User: The target is the SAV-6107-like HEPN domain-containing protein from Hoyosella.

Target sequence: MRSQMSPAPCVSRPGAGVAAARARDLLRRADQLHAESVSECRADDKFRAAYLAALRGAATVLALYDKPQRRGRRTRNAWVLLEGVSEEWARWSGEFATYSRRRTAFEAGIASATLAEADGLCQLAGEFLDVVHETVFGLREPGAA

Starting binder: MSEELIKELEELFFAPPEDFYEKIYALFRKIKKEYSREERRKIYLELYRRAEDLYKKAKGTPKAENIKFALKKLIYYIKRP

The two are predicted to dock like this:
Amino acid sequence: MRSQMSPAPCVSRPGAGVAAARARDLLRRADQLHAESVSECRADDKFRAAYLAALRGAATVLALYDKPQRRGRRTRNAWVLLEGVSEEWARWSGEFATYSRRRTAFEAGIASATLAEADGLCQLAGEFLDVVHETVFGLREPGAA
Amino acid sequence: MSEELIKELEELFFAPPEDFYEKIYALFRKIKKEYSREERRKIYLELYRRAEDLYKKAKGTPKAENIKFALKKLIYYIKRP
């Protein structure tokens, strides 16, 4: 059996043990993908790793804050779902929107990533994951620069 | 000051692997909170040099993966203190 890390002392919601464990696992995977992006030299691979890291970060937030809804026609697009959590999280979705469109173009074979573009996404994903970490572990103080 | 942070980094590598990710990120958060941009860059460079030395000693052990992860994150933070 794989051993789970102990939850952080500041667990803020009822039922947080399961949701927190899932969130921490998703965030660990996001961190690993981001680290791969940092070390990747090929623009397409760097972009892919950074984008997947950001998606795992969004999934982390959704695991904590996006309750399973009575099913209607909810999208499975993580960025759209993140918009529904709060205005702050919607701002992050907006930051990633251009990159999401670029990813679609890459998958369609229409374009390739540039290294500058991949570096920019890697930096943005890192900023996003820092905020997700602060949220999950309660380490960020309001008003900190 | 950096000496205290280096000790914390070294202690993280002795910690059980399951605790490593939460603790390393808490260390980076502490640095960002407590130090100016200019100070943080110097601290991250110092931590990088120390982690690199530890990695050489830890090759072939389970600790090497945790150290390697830290080296990659430090590269990121050095570029963007």

Model: All structures and outcomes here are computed predictions, not measurements.

User: The first mutant changes the binder with Tyr25Asn, Lys32Phe and Lys73Tyr. Tyr25 rests on target His133, Lys32 grazes target Asp130, and Lys73 makes a salt bridge to target Asp31 and a hydrogen bond to target His34. Quick check: predicted gain, loss or wash?

Model: A large predicted loss. The mutant has no reliable placement on the target. Losing an aromatic contact and a charge pair could both matter, but their effects can't be separated here.

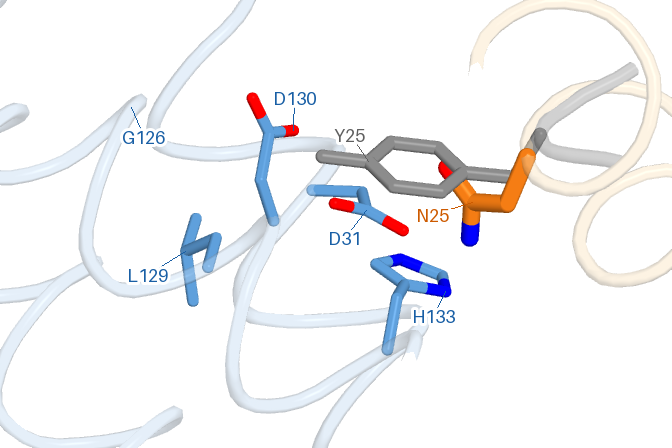
Tyr25Asn overlaid on the earlier pose near target Asp130 and His133, with the old side chain gray, the new one orange and target residues blue. Dashes in these pictures mark polar contacts in a single prediction; only those that persist from model to model count as bonds in the text.

User: What's the verdict on Lys73Ile alone, replacing that partner of target Asp31 and His34: a help, a hindrance or neither?

Model: A major predicted hindrance, again with no dependable pose. Isoleucine is short and nonpolar, so it can form neither bond. This polar patch probably needs lysine's reach and positive charge.

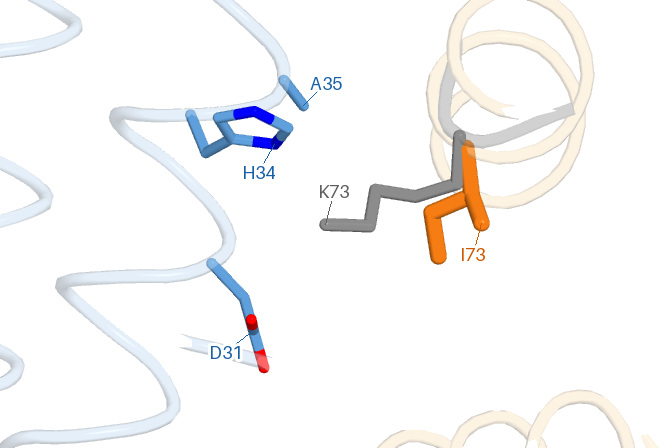
Lys73Ile overlaid on the earlier pose beside target Asp31, His34 and Ala35.

User: Next come Arg29Lys, Lys72Arg and Ile75Trp. Arg29 pairs with target Glu134, Lys72 lies against target Ala35 and Ser39 and pairs with Glu36, and Ile75 touches target Val38. Can this mutant out-bind the starting design?

Model: No, it is predicted to fall short, and its pose is uncertain. Both charges are preserved, so shape may be the problem, perhaps tryptophan's bulk near target Val38. No single change can be blamed.

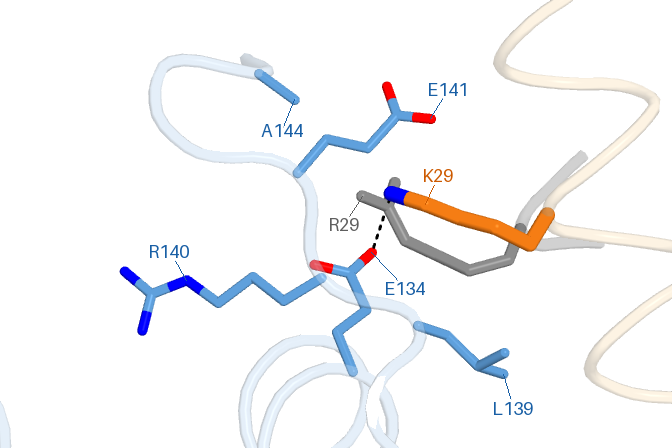
Arg29Lys near target Glu134, Leu139 and Glu141.

User: I need a binder at least as good as the start. Do Glu18Trp, Lys33Asn and Lys73Asn clear that bar? Glu18 has no lasting contact, Lys33 pairs with target Glu141, and Lys73 holds target Asp31 and His34.

Model: No, predicted binding falls far short, and no pose can be trusted. Asparagine can hydrogen-bond, but it is short and neutral. That fits a need for lysine at 73, though the other changes may contribute.

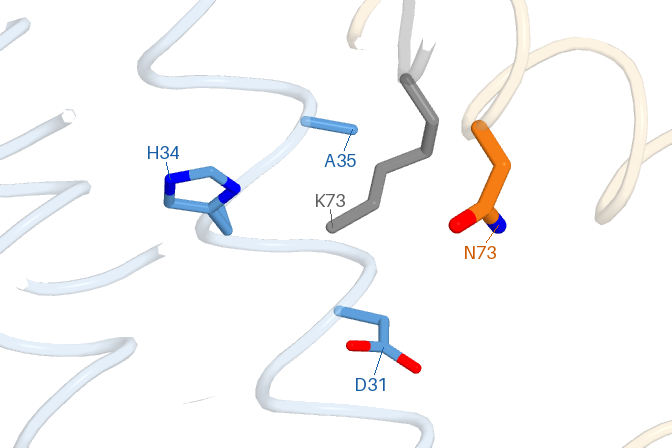
Lys73Asn beside target Asp31, His34 and Ala35.

User: Tyr77, in the binder's fourth helix, hydrogen-bonds to target Asp130. Does Tyr77His cost us anything?

Model: No real cost; predicted binding holds, and the starting design stays the best so far. His77 makes no steady contact, and binder Tyr76 slips off target Val38. The bond from Tyr77 seems dispensable, perhaps because water can satisfy the aspartate instead.

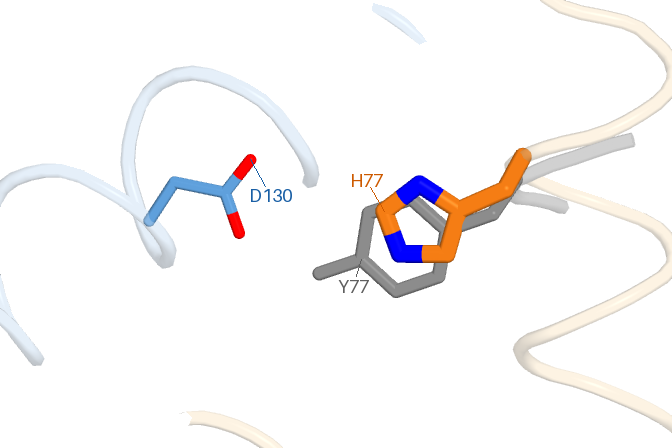
Tyr77His near target Asp130.

User: Now Tyr25Trp, Arg29Tyr and Tyr76Phe. Tyr25 touches target His133 and Arg29 pairs with target Glu134. Tyr76 sits against target His34, Val38 and Gly126, hydrogen-bonding to the backbone of Gln123 and Glu127. Gain, loss or wash?

Model: A large predicted gain, and all three changes carry forward in the best design so far. The pose shifts. Trp25 covers target His133, Glu134 and Leu139, and Tyr29 also meets Glu134 and Leu139. Phe76 nestles against target His34, Gln123 and Gly126, while binder Tyr21 reaches target Gln32. Broader burial under aromatic rings plausibly outweighs the lost polar bonds, but the credit belongs to the set.

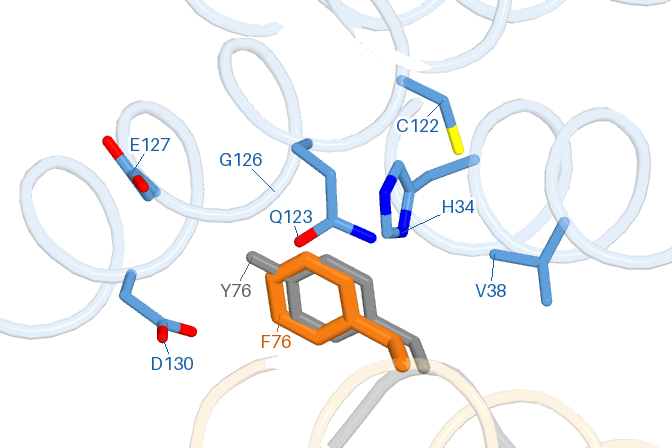
Tyr76Phe among target His34, Val38, Gln123, Gly126 and Glu127.

User: On that new design, what's your verdict on Glu22Arg, Lys72Phe and Ile75Tyr? Glu22 pairs with target Arg24 and touches Phe137, Lys72 lies on target Ala35 and Ser39, and Ile75 on target Val38.

Model: A predicted hindrance. Arg22 keeps target Phe137 but loses the salt bridge. Phe72 contacts target His34, Ala35 and Val38, and Tyr75 stays on Val38. Binder Tyr21 leaves target Gln32, and Trp25 leaves target Glu134. The charge reversal near target Arg24 may hurt, or the added rings may nudge the binder out of position.

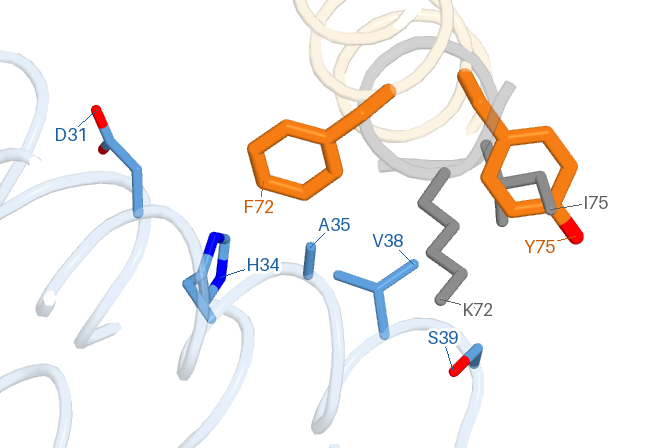
Lys72Phe and Ile75Tyr near target His34, Ala35, Val38 and Ser39.

User: Take Glu22Asp, Tyr29Ser and Lys73Ser. Glu22 meets target Arg24 and Phe137, Tyr29 covers target Glu134 and Leu139, and Lys73 now just hydrogen-bonds to target His34. Can this beat the best design so far?

Model: No, it is predicted to fall far short, with no convincing pose. Every replacement is smaller, so the binder probably loses reach from both contacting helices at once. Aspartate's charge isn't tested on its own.

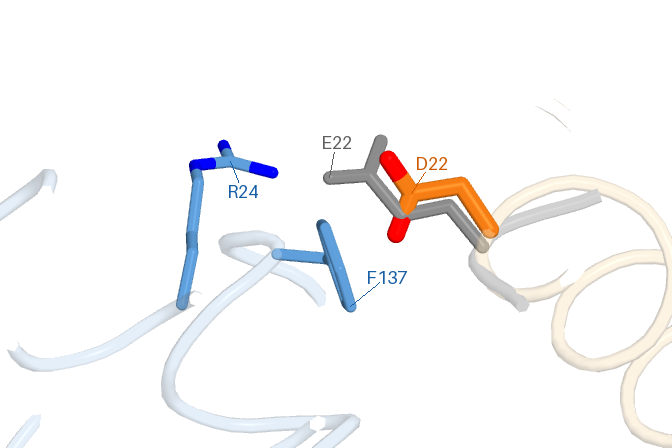
Glu22Asp overlaid on the earlier pose near target Arg24 and Phe137.

User: Trp25, in the second helix, spans target His133, Glu134 and Leu139. Does Trp25Ser at least match the best design so far?

Model: No, predicted binding is much weaker. Ser25 hydrogen-bonds to target His133 and touches Phe137, but gives up Glu134 and Leu139. Binder Arg80 also loses its salt bridge to target Glu127. A small polar group apparently can't replace the broad surface that tryptophan buries.

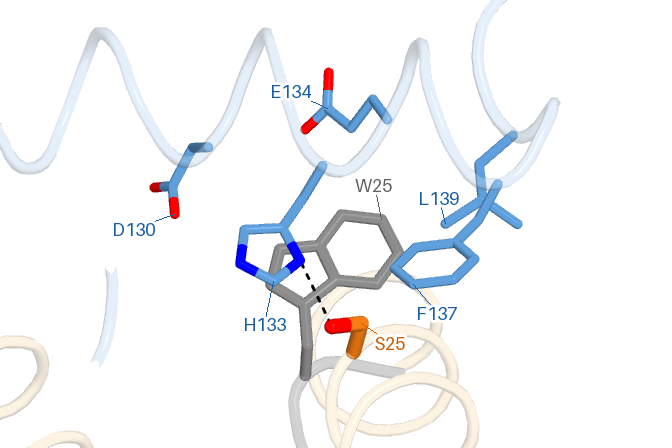
Trp25Ser beside target His133, Glu134, Phe137 and Leu139.

User: Do Trp25Phe, Phe69His and Arg80Tyr cost anything? Trp25 covers that same patch, Phe69 touches target Asp31 and Ala35, and Arg80, in the binder's terminal loop, pairs with target Glu127.

Model: Yes, they lose predicted binding. Phe25 keeps only target His133, and His69 only target Asp31. Tyr80 lies on target Gln123 and hydrogen-bonds to the backbone of Asp119. The smaller ring at 25 is a plausible cause, although binder Lys79 also ends up near the like-charged target Lys46.

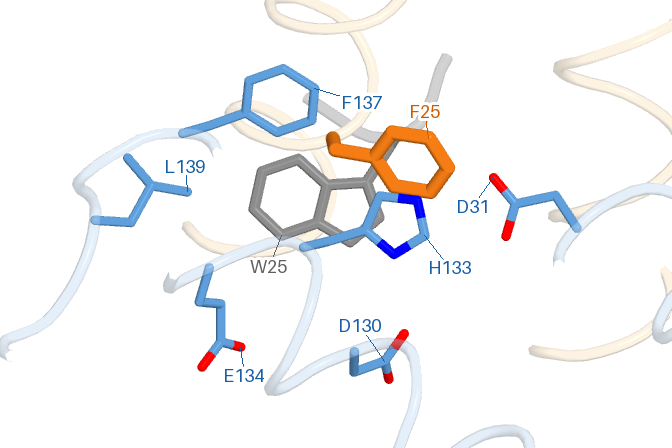
Trp25Phe near target His133, Glu134, Phe137 and Leu139.

User: Next are Glu22Asn, Lys73Leu and Arg80Phe. The old residues bond to target Arg24, His34 and Glu127, respectively. Gain, loss or wash?

Model: A large predicted loss. Asn22 retains only target Phe137, Leu73 makes no lasting contact, and Phe80 rests on target Gln123. Binder Phe76 picks up target Val38 and Cys122, but that packing seems a poor trade for removing these charged side chains together.

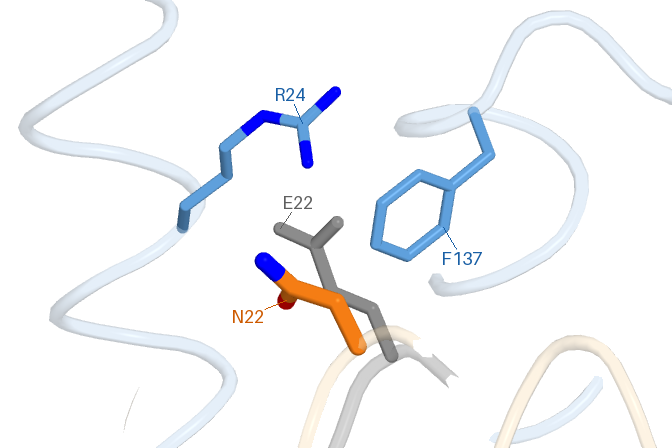
Glu22Asn near target Arg24 and Phe137.

User: Lys72 lies along target Ala35 and Ser39. Is Lys72Met a help, a hindrance or neither?

Model: Neither, really, in the prediction, so Lys72 stays. Met72 keeps both contacts and adds target Val38. Methionine resembles lysine's long, flexible stem, which suggests that in this pose the position contributes through packing more than charge.

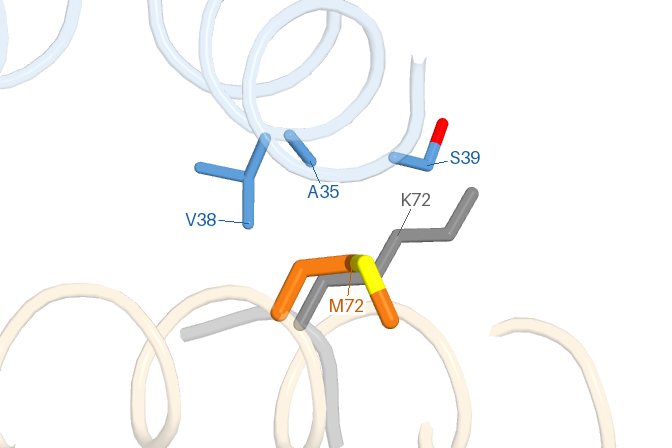
Lys72Met beside target Ala35, Val38 and Ser39.

User: How about Tyr21Trp, Tyr29Ile and Lys73Leu? Tyr21 touches target Arg28 and hydrogen-bonds to Gln32, Tyr29 covers target Glu134 and Leu139, and Lys73 bonds to target His34. Can they out-bind the best design so far?

Model: No, the prediction is far worse and gives no credible pose. Losing Lys73 could be enough, given the earlier isoleucine result, so this says little about tryptophan at 21 or isoleucine at 29.

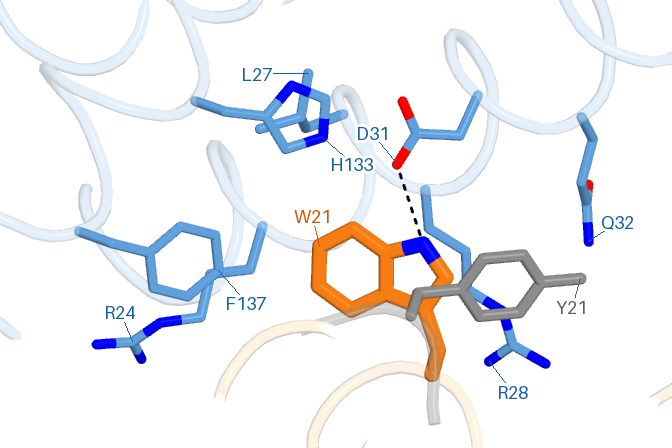
Tyr21Trp near target Arg24, Arg28, Asp31 and Gln32.

User: Consider Lys72Glu, Lys73His and Phe76Asp. Lys72 touches target Ala35 and Ser39, Lys73 bonds to target His34, and Phe76 sits against target His34, Gln123 and Gly126. Does this mutant clear the bar of the best design so far?

Model: No, it is predicted to miss by a wide margin. Glu72 has no stable contact, His73 only brushes target Asp31, and Asp76 keeps just target His34. The helix becomes more negative while facing an acidic surface that includes target Asp31, Glu127 and Asp130. Repulsion and lost packing probably both contribute.

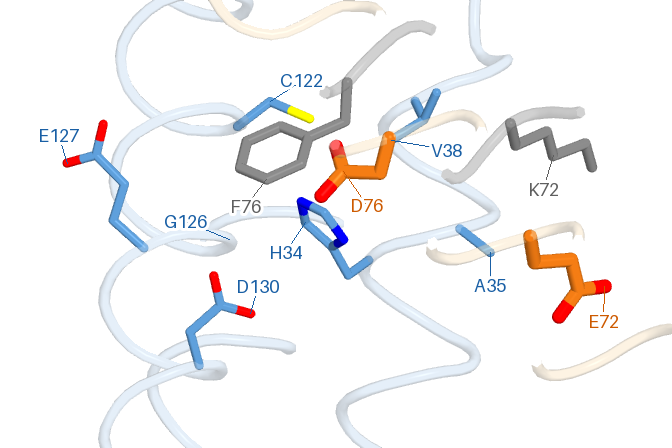
Phe76Asp and Lys72Glu near target His34, Ala35, Val38, Gly126 and Glu127.

User: Does Phe76Leu alone cost anything, replacing the ring against target His34, Gln123 and Gly126?

Model: Yes, a great deal of predicted binding. Leu76 keeps target His34 and Gln123 but loses Gly126. Binder Tyr21 and Trp25 also lose target Gln32 and Glu134, respectively, and new polar bonds elsewhere don't compensate. Glycine has no side chain, so it likely leaves a hollow that a flat ring fills better than branched leucine. Hydrophobicity alone seems insufficient.

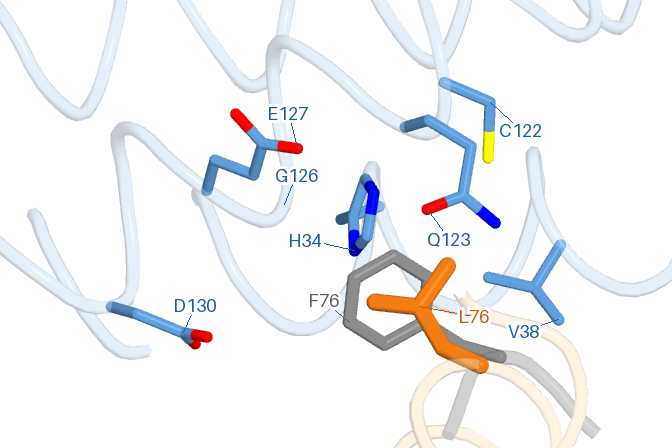
Phe76Leu among target His34, Val38, Gln123 and Gly126.

User: Phe69, in the fourth helix, rests on target Asp31 and Ala35. Quick check on Phe69Arg: gain, loss or wash?

Model: A predicted gain, so Arg69 joins the best design so far. It makes no steady contact itself. Binder Lys73 regains its salt bridge to target Asp31, and Tyr21 moves onto Asp31, giving up target Arg28 and the hydrogen bond to Gln32. A positive charge may suit this acidic neighborhood, but the contacts don't fully explain the gain.

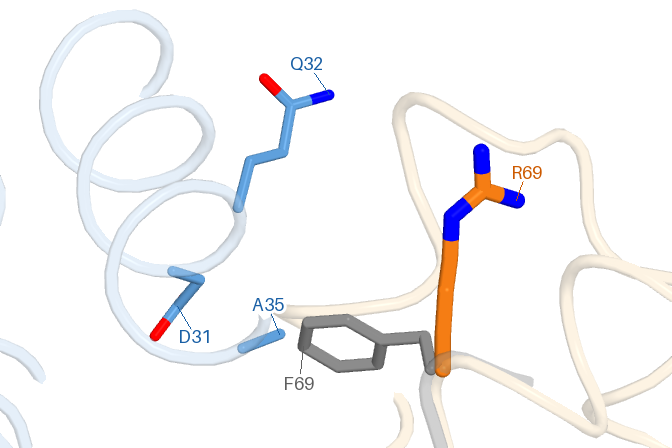
Phe69Arg near target Asp31, Gln32 and Ala35.

User: What's the verdict on adding Ala26Leu, Arg50Lys and Arg80Tyr? Ala26 and Arg50 have no regular target contact, while Arg80 pairs with target Glu127.

Model: A predicted help, and all three carry forward in the best design so far. Leu26 reaches target Phe137, Tyr80 rests on target Gln123, and Lys50, in the third helix, stays clear of the target. Binder Phe76 adds target Val38 and Cys122, and Lys73 hydrogen-bonds to the backbone of target Asp31. Extra nonpolar packing probably offsets the lost charge pairing. No change is isolated, though, and Arg80Tyr also appears in an earlier losing mutant.

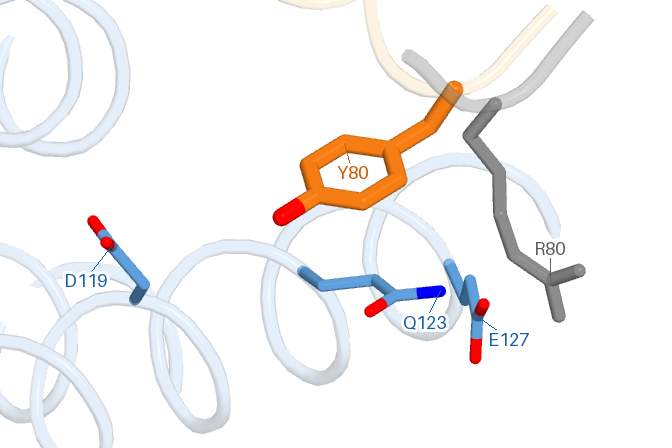
Arg80Tyr near target Asp119, Gln123 and Glu127.

User: Now Tyr21Lys, Trp25Asn and Lys73Asn. Tyr21 touches target Asp31 and Gln32. Trp25 hydrogen-bonds to target Asp130 and covers His133, Glu134, Phe137 and Leu139. Lys73 grips target Asp31 and His34. Can this mutant out-bind the best design so far?

Model: No, it is predicted to fall far short, without a trustworthy pose. Positions 25 and 73 each prove sensitive to single changes in these predictions, and asparagine probably lacks the size for one and the reach and charge for the other.

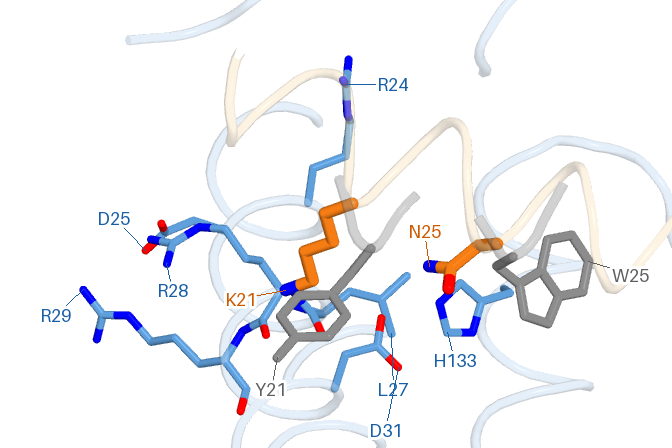
Trp25Asn and Tyr21Lys overlaid on the earlier pose near target Arg24, Arg28, Asp31 and His133.

User: Do Tyr21Arg, Tyr29Arg and Ile75Val at least match the best design so far? Tyr21 lies on target Asp31 and Gln32, Tyr29 on target Glu134 and Leu139, and Ile75 on target Val38.

Model: No, predicted binding is far weaker. Arg21 moves against target Arg28, Arg29 keeps only target Leu139, and Val75 still touches target Val38. Binder Trp25 and Lys73 lose their hydrogen bonds to target Asp130 and the Asp31 backbone, respectively. Lost aromatic packing and a positive charge near target Arg24 and Arg28 are plausible causes, though neither is tested alone.

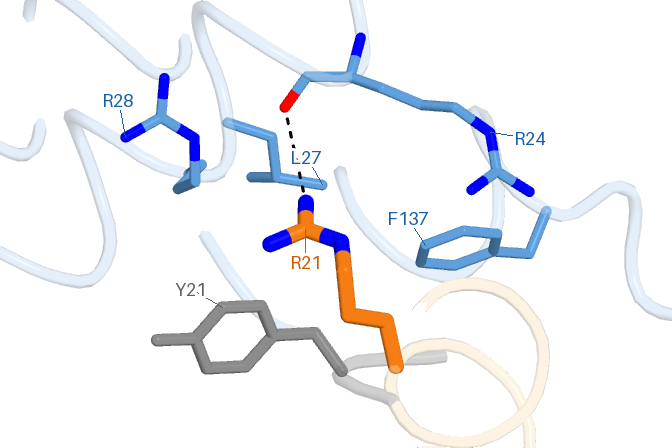
Tyr21Arg near target Arg24, Leu27, Arg28 and Phe137, with the old binder overlaid on the new pose.

User: Which design is best overall?

Model: The one carrying Tyr25Trp, Ala26Leu, Arg29Tyr, Arg50Lys, Phe69Arg, Tyr76Phe and Arg80Tyr. It is predicted to bind far better than the start, with a confidently modelled interface.

Final binder: MSEELIKELEELFFAPPEDFYEKIWLLFYKIKKEYSREERRKIYLELYRKAEDLYKKAKGTPKAENIKRALKKLIFYIKYP

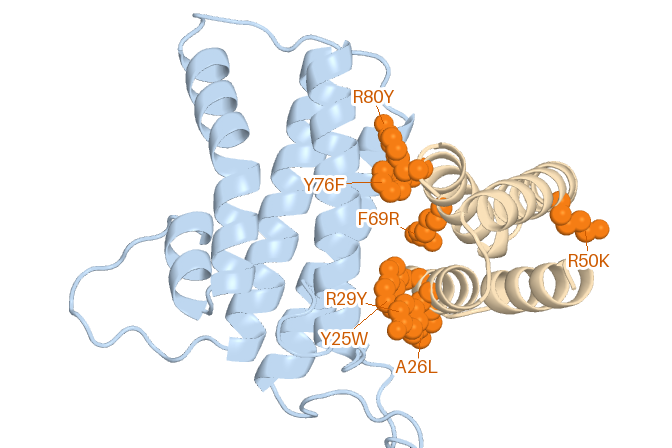
The final complex, with the target pale blue, the binder pale orange and side chains that differ from the start as orange spheres.

User: What does this target want from a binder?

Model: The predictions favor two binder helices bearing broad aromatic side chains and a well-placed lysine. Single changes give the firmest support to three positions. Position 25 favors a large ring, best of all tryptophan among those tried, across target Asp130, His133, Glu134, Phe137 and Leu139. Position 76 favors phenylalanine's flat ring over target Gly126, beside His34. Position 73 favors lysine, reaching target Asp31 and His34.

Around these, with less direct evidence, the predictions favor Tyr21 on target Asp31 and Gln32, Glu22 paired with target Arg24, Leu26 on target Phe137, Tyr29 on target Glu134 and Leu139, Ile75 on target Val38, and Tyr80 on target Gln123. Arginine does better than phenylalanine at 69 despite making no steady contact. Position 72 tolerates methionine, and 77 tolerates histidine in the starting design.

Above all, the predictions argue against replacing Lys73, shrinking the ring at 25, or putting leucine or aspartate at 76. More tentatively, they disfavor positive charges at 21 or 22 near the target's arginines, bulky rings at 75, and added negative charge along the face of the binder's fourth helix.